# Designing a minibinder for a Chromatiaceae cupin

The target is a cupin type-2 domain-containing protein from Chromatiaceae.

Target sequence: MARYAAQADQLVAGRKSMGGCILSPLAGEAGIGALVYPDFPFHTYSISNATWYQFMQIEHWHSERDGLLCEAAMRRKLEHRGYAVSRYDYAPGTFFPEHDHAVDKIDGLLSGRLRITMSGQEAVLEPGDMILVPKHVTHTTEVVGEETAVSLDAVRIR

Starting binder: MLRPIAIYRGKDREGRRRLYIVYKDDETGNIVVEAILVSDEEDVRRILAEFPDAKRLPLEAFPPLR

A model of the two together, with the target as the first chain:
Amino acid sequence: MARYAAQADQLVAGRKSMGGCILSPLAGEAGIGALVYPDFPFHTYSISNATWYQFMQIEHWHSERDGLLCEAAMRRKLEHRGYAVSRYDYAPGTFFPEHDHAVDKIDGLLSGRLRITMSGQEAVLEPGDMILVPKHVTHTTEVVGEETAVSLDAVRIR
Amino acid sequence: MLRPIAIYRGKDREGRRRLYIVYKDDETGNIVVEAILVSDEEDVRRILAEFPDAKRLPLEAFPPLR
């Protein structure tokens, strides 16, 4: 997890992991940063006035790369990354207020829409989206709209 | 097929009271969550009576079902 406050080594372009966490500078709306979490694809931070921000880490499904979106395909991808996967179907009206977990998790959406909030940020997941929920990070989850949200809940095994 | 295993009491995003009924499909291990809007304690008692074998858990315990 990257800090939001500027650090000396965060003020210099191109950065390395410190204490097992990769910290990188980000160009704001005009630039791209480096990976912060090793089991998830790269994401970008906005750099403003020497302040570092960590965006939610969301991966999108791409049919040309990943094949047709389906439970079996997403489950296989997540299991290959070392996660134990369970399927959850959430009815409209489902809302989990702020909570956290002692393990790293990925929520992968197969259908419906989920609103996730964490670290002061909000994203609405669409089918094919996978979001990293790092351990001990407080978040909320809400089913959006009138469609059941079908989600793969991936818990890191190690 | 779906077996009710737990009931959680909570509120939705708009602050309306809900009972969350959690089912498990024993063949697949899949979990299904139903969110039932309730207006008062009489509604709560009526619905809880339909699920005598499901555990009554605080919402803070969800999702320890994994």

All structures and effects on binding described here are computed predictions, not measurements.

## The third strand

Problem: What does glycine in place of binder Val32 do to the starting design?

Solution: It is predicted to be strongly deleterious. Valine packs against target Asp89, which glycine hardly reaches. Glycine also favors strands less than valine does, so it may loosen the segment that pairs with the target.

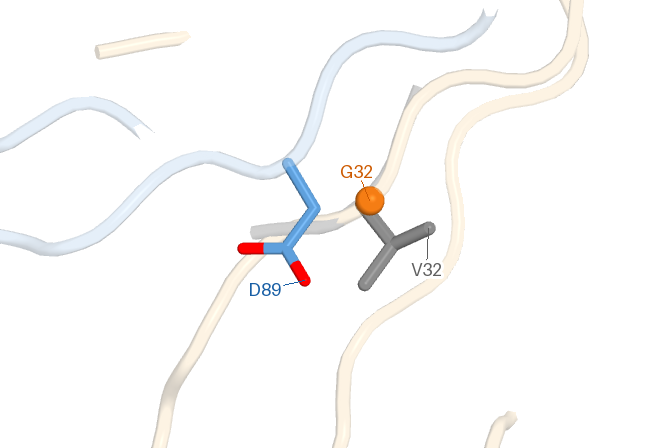
Glycine in place of Val32 near target Asp89, with the old side chain gray, the new one orange and target residues blue. Only one of the repeated predictions is pictured each time, with dashes for its possible hydrogen bonds; the description keeps to bonds found in a majority of the models.

Problem: How does alanine in place of binder Ile31 fare?

Solution: It is predicted to destabilize the complex. Both residues form backbone hydrogen bonds with target Arg87 and Asp89 and pack against Tyr88, and binder Asn30 even gains a bond to the target Arg87 backbone. The contacts do not explain the loss, though alanine buries less surface and suits strands less well.

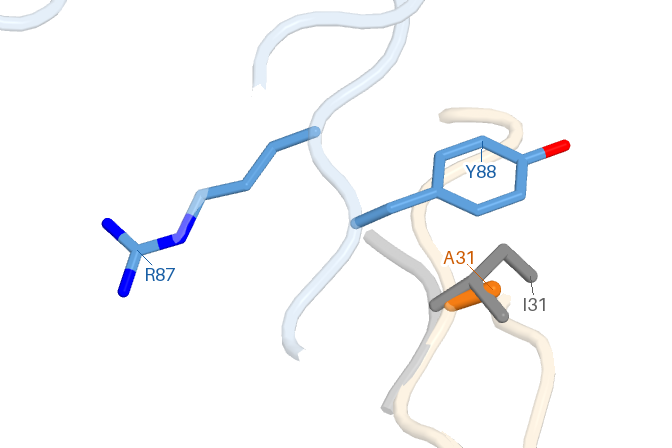
Alanine in place of Ile31, with target Arg87 and Tyr88.

## The loops

Problem: What follows from valine in place of binder Phe62?

Solution: The replacement is predicted to be deleterious. The phenylalanine ring rests against target Tyr90 and Phe96, whereas valine makes no lasting contact. It is probably too short to reach this aromatic patch.

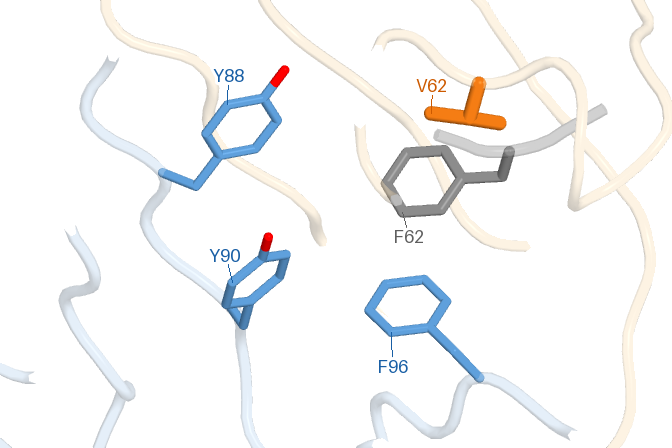
Valine in place of Phe62, with target Tyr88, Tyr90 and Phe96.

Problem: And leucine in place of binder Phe62?

Solution: Leucine is also predicted to destabilize the complex. It keeps the contact with target Phe96 but loses Tyr90, suggesting that hydrophobicity alone cannot substitute for a broad, flat ring.

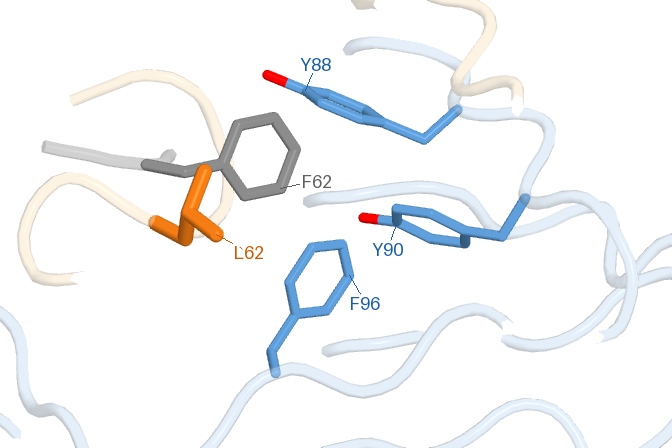
Leucine in place of Phe62, with target Tyr88, Tyr90 and Phe96.

Problem: What is the effect of asparagine in place of binder Pro63?

Solution: The effect is predicted to be deleterious. Packing against target His101 gives way to a hydrogen bond with Asp153. That bond may not repay the loss of proline's rigidity in this loop.

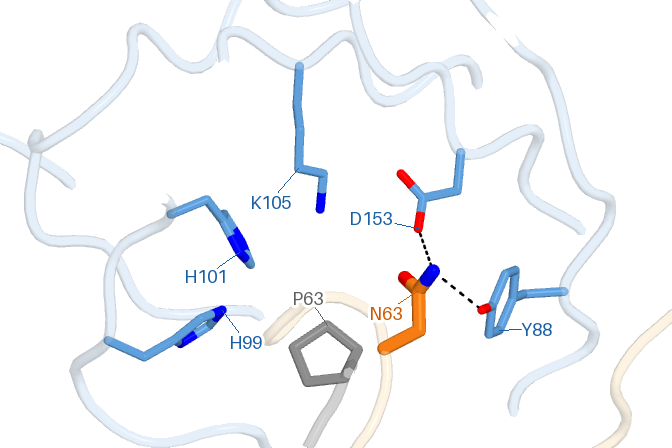
Asparagine in place of Pro63, with target residues including His101 and Asp153.

Problem: How does the design respond to proline in place of binder Arg13?

Solution: Proline is predicted to destabilize the complex. It still packs against target Phe95 and Glu142, but cannot form arginine's salt bridge with Glu142. The missing charge pair is a likely cause.

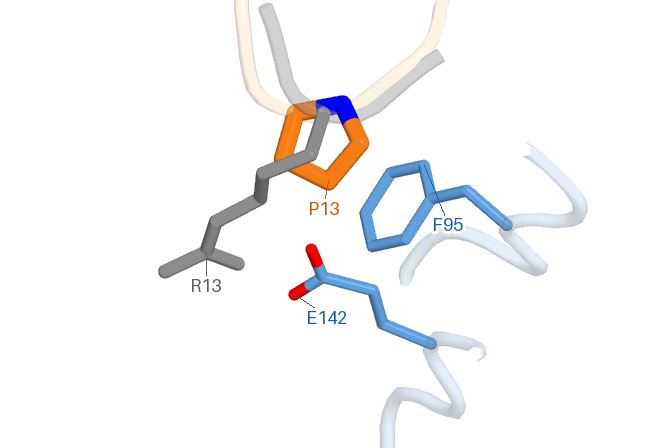
Proline in place of Arg13, with target Phe95 and Glu142.

## The paired strand and the tail

Problem: What happens with lysine in place of binder Val33?

Solution: This is predicted to be strongly deleterious. Valine packs against target Tyr90 while its backbone bonds to Asp89 and Ala91. With lysine, the binder has no reliable modelled placement, so new contacts cannot be read. A long, charged side chain plausibly fits poorly against the aromatic surface.

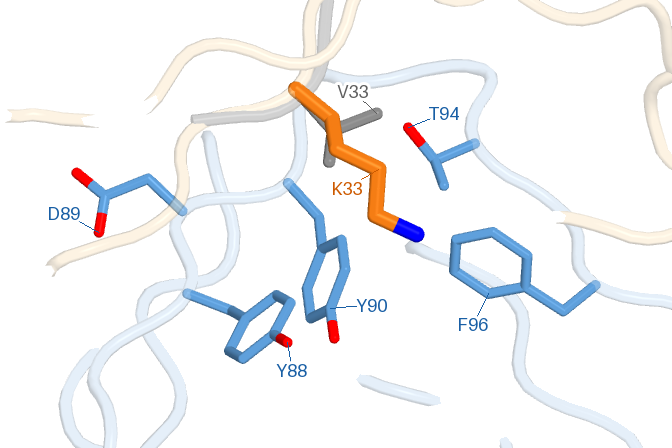
Lysine in place of Val33, overlaid on the earlier pose, with target residues including Asp89 and Tyr90.

Problem: What does glutamate in place of binder Arg66 bring?

Solution: It is predicted to destabilize the complex. Arginine only grazes target Tyr88 and Lys105. Glutamate packs against and hydrogen bonds to target His101, and binder Arg13 gains a salt bridge with target Glu122. These gains leave the outcome unexplained, a reminder that more contacts need not mean a better design.

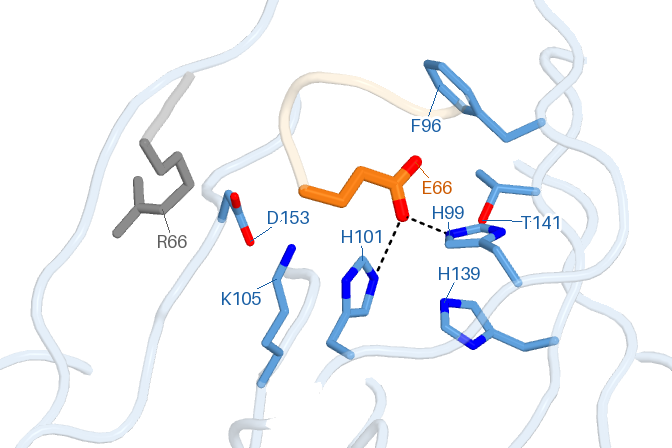
Glutamate in place of Arg66, with the old binder overlaid on the new pose and target residues including His101 and Lys105.

## The first strand

Problem: How does glutamate in place of binder Lys11 affect the design?

Solution: It is predicted to stabilize the complex, and this design becomes the running best. Both side chains merely brush target Phe95, so direct contacts offer no explanation. The charge reversal might act indirectly, perhaps by easing repulsion among the binder's nearby basic residues.

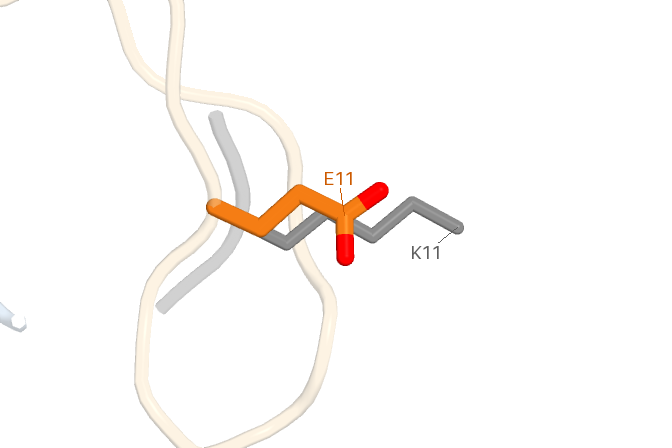
Glutamate in place of Lys11, with no target residue close enough to be drawn.

## The C-terminal loop

Problem: With Glu11 carried forward, what does tyrosine in place of binder Leu65 do?

Solution: Tyrosine is predicted to be deleterious. It retains leucine's packing against target Phe96 and His99, adds Pro97, and hydrogen bonds to the Glu98 backbone, while its own backbone bonds to His99. The contacts do not account for the loss, though accommodating the larger ring may strain the loop.

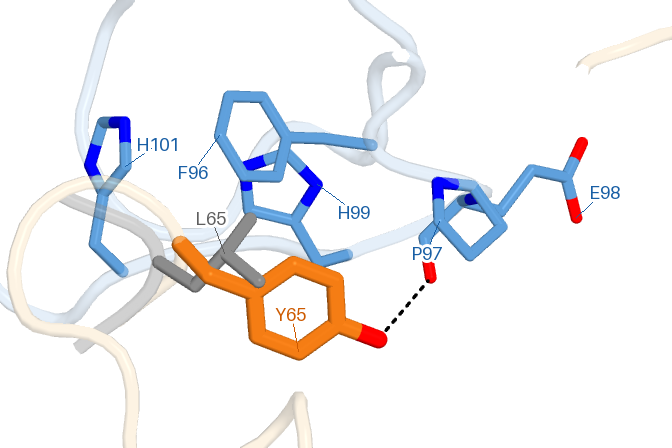
Tyrosine in place of Leu65, with target Phe96, Pro97, Glu98, His99 and His101.

Problem: What comes of asparagine in place of binder Phe62?

Solution: It is predicted to destabilize the complex greatly. In the running best, phenylalanine packs against target Tyr88 as well as Tyr90 and Phe96, whereas small, polar asparagine only skims His99. Binder Pro63 moves against target Phe96, and binder Pro64 trades its Tyr88 packing and Lys105 bond for a backbone bond to Tyr88. Binder Tyr20 also loses its bond to the target Phe95 backbone. The ring thus seems to organize its surroundings.

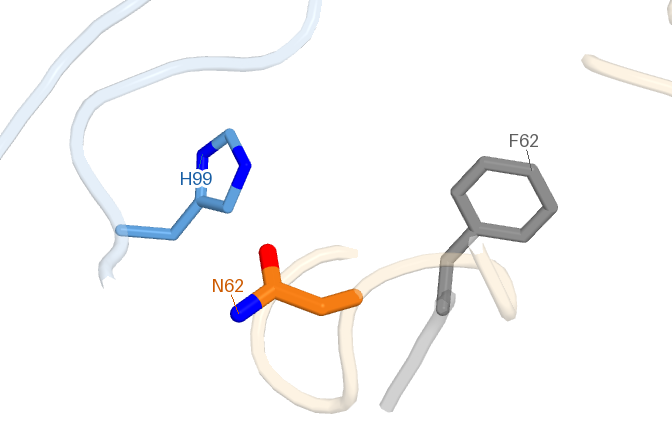
Asparagine in place of Phe62, with the old binder overlaid on the new pose and target His99.

Problem: How does leucine in place of binder Phe62 fare alongside Glu11?

Solution: Here it is predicted to be strongly deleterious. Of the three target rings, leucine holds only Phe96. The binder shifts, and its Tyr20 bonds to the backbone of target Gly93 instead of Phe95. Partial coverage of the patch again appears insufficient.

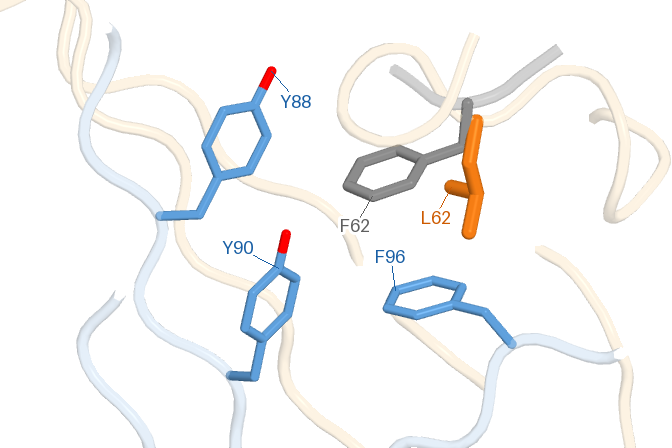
Leucine in place of Phe62 in the Glu11 design, with target Tyr88, Tyr90 and Phe96.

Problem: What about isoleucine in place of binder Pro63?

Solution: Isoleucine is predicted to destabilize the complex. Proline now scarcely meets target Tyr88, while isoleucine packs against Pro97 and His99, and binder Arg66 gains contacts with target Tyr90 and Phe96. However, binder Phe62 loses target Tyr88 and Tyr90, and binder Pro64 loses Tyr88. Proline probably matters more for shaping the loop than for its own contacts.

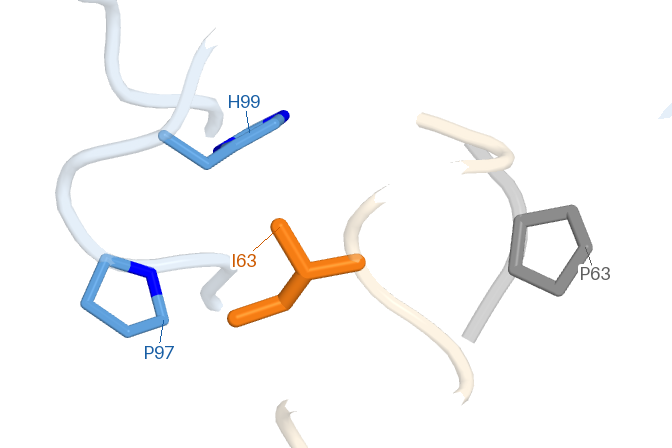
Isoleucine in place of Pro63, with the old binder overlaid on the new pose and target Pro97 and His99.

## The strands and the aromatic patch

Problem: What results from leucine in place of binder Glu34?

Solution: The replacement is predicted to be strongly deleterious. Glutamate makes only glancing contact with target Ala91, yet with leucine the binder cannot be placed with confidence. So slight a contact does not explain this, and the glutamate may instead support the binder's own fold.

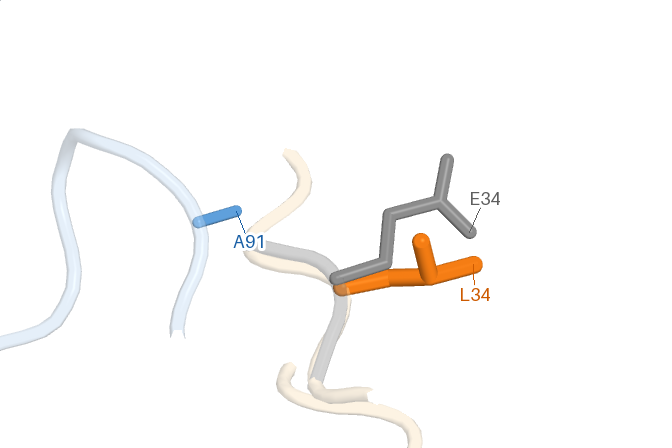
Leucine in place of Glu34, overlaid on the earlier pose, with target Ala91.

Problem: What does threonine in place of binder Phe62 do?

Solution: Threonine is predicted to destabilize the complex greatly. It leaves target Tyr88, Tyr90 and Phe96 and finds no stable partner. Binder Pro64 also loses its backbone bond to target Lys105, and binder Leu65 its packing against target His99. Like valine, threonine looks too short to anchor the loop.

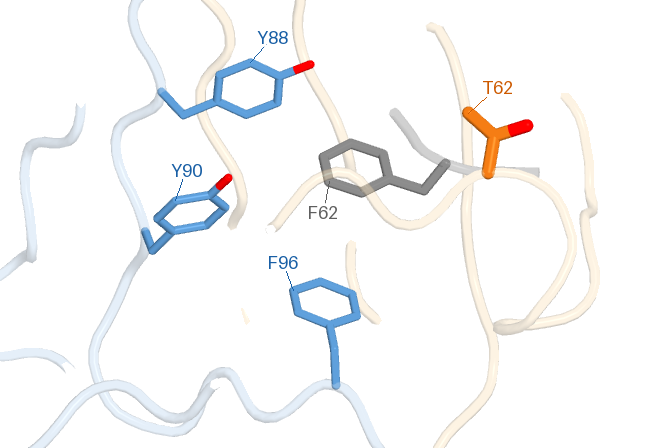
Threonine in place of Phe62, with target Tyr88, Tyr90 and Phe96.

Problem: How does the design take to glutamine in place of binder Arg18?

Solution: Glutamine is predicted to be beneficial, and this design becomes the running best. Arginine packs against target Gly93, whereas glutamine hydrogen bonds to that residue's backbone. Glycine leaves its backbone accessible, so a neutral amide may suit it well enough to outweigh the accompanying loss of binder Ala35's packing there.

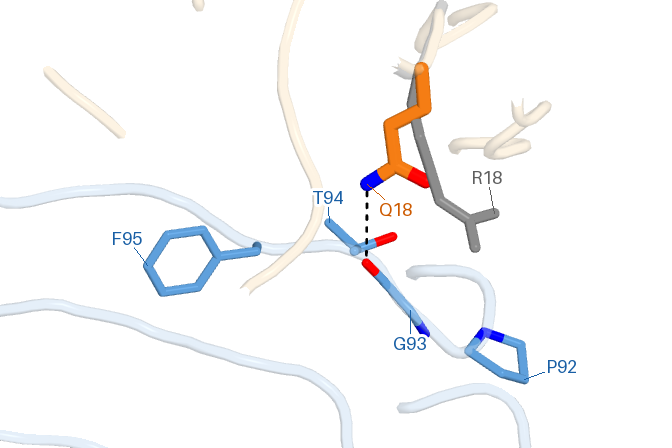
Glutamine in place of Arg18, with target Pro92, Gly93, Thr94 and Phe95.

Problem: With Glu11 and Gln18 carried forward, what does tryptophan in place of binder Tyr20 do?

Solution: It is predicted to be strongly deleterious. Tyrosine packs against target Thr94 and hydrogen bonds to the Phe95 backbone. Tryptophan spreads across Thr94, Phe95 and Phe96 but lacks that bond, suggesting that a well-placed hydroxyl is worth more here than extra surface.

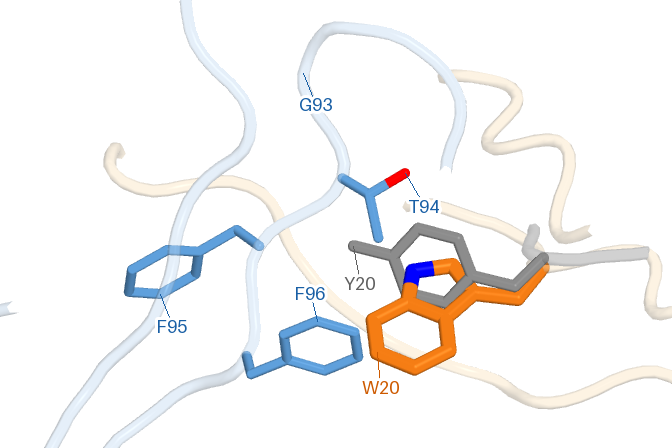
Tryptophan in place of Tyr20, with target Gly93, Thr94, Phe95 and Phe96.

Problem: What is the outcome of tyrosine in place of binder Phe62?

Solution: Tyrosine is predicted to destabilize the complex greatly. Phenylalanine nestles against target Tyr88, Tyr90 and Phe96, but adding one hydroxyl leaves no dependable binding pose. The patch may lack room or a hydrogen bond partner for it, though that cannot be confirmed without a pose.

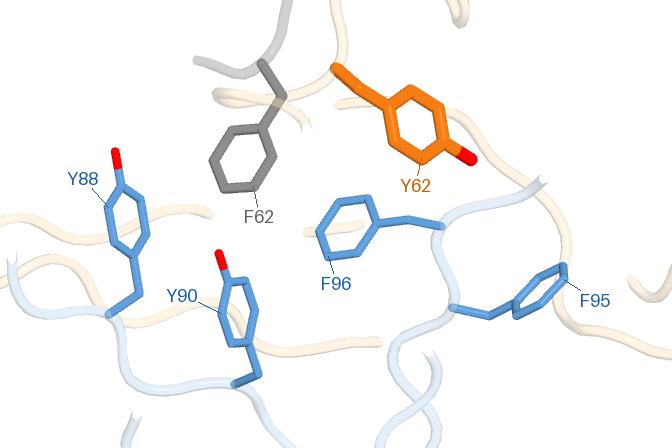
Tyrosine in place of Phe62, with target Tyr88, Tyr90, Phe95 and Phe96.

Problem: How does leucine in place of binder Ile31 compare with the running best?

Solution: It is predicted to be deleterious. The backbone bonds to target Arg87 and Asp89 and the packing against Tyr88 all persist, so the contacts reveal no cause. Leucine and alanine both lack isoleucine's branching next to the backbone, which may help hold the strand extended.

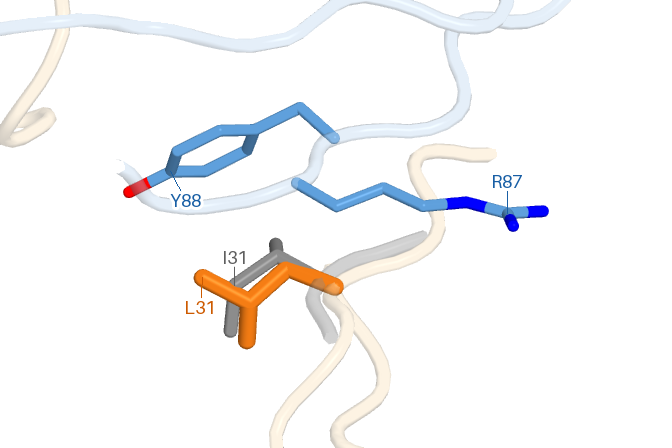
Leucine in place of Ile31, with target Arg87 and Tyr88.

## The whole interface

The best design overall carries glutamate in place of Lys11 and glutamine in place of Arg18. It is predicted to form a much more stable complex than the starting design, with a confidently modelled interface.

Final binder: MLRPIAIYRGEDREGRRQLYIVYKDDETGNIVVEAILVSDEEDVRRILAEFPDAKRLPLEAFPPLR

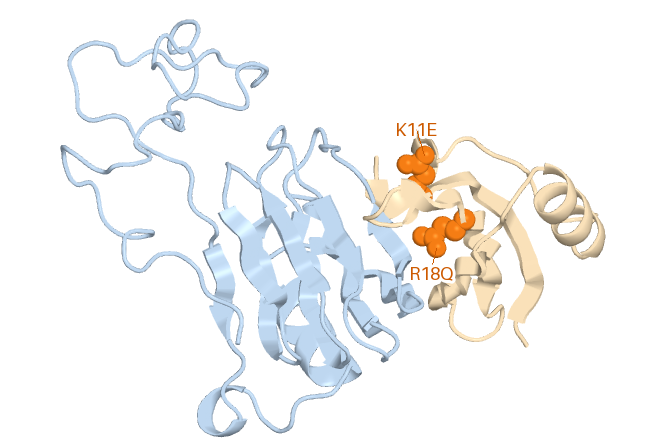
The final complex, with the target pale blue, the binder pale orange and the side chains that differ from the start as orange spheres.

The predictions favor a binder strand whose backbone pairs with target Arg87, Asp89 and Ala91, built from the branched, nonpolar Ile31, Val32 and Val33. They favor phenylalanine at binder position 62 against target Tyr88, Tyr90 and Phe96, since every smaller or more polar replacement tried is predicted to be deleterious. Binder Pro63 appears to shape that loop, and Leu65 covers target Phe96 and His99.

Around this core, the predictions favor hydrogen bonds from binder Gln18 and Tyr20 to the backbone of target Gly93 and Phe95, and a positive charge at binder position 13 facing target Glu122 and Glu142. They also prefer binder Glu11, Glu34 and Arg66, for reasons the contacts leave open. They disfavor glycine or lysine at the paired strand's valines, and bulkier rings at binder positions 20 and 65, even when those rings add contacts.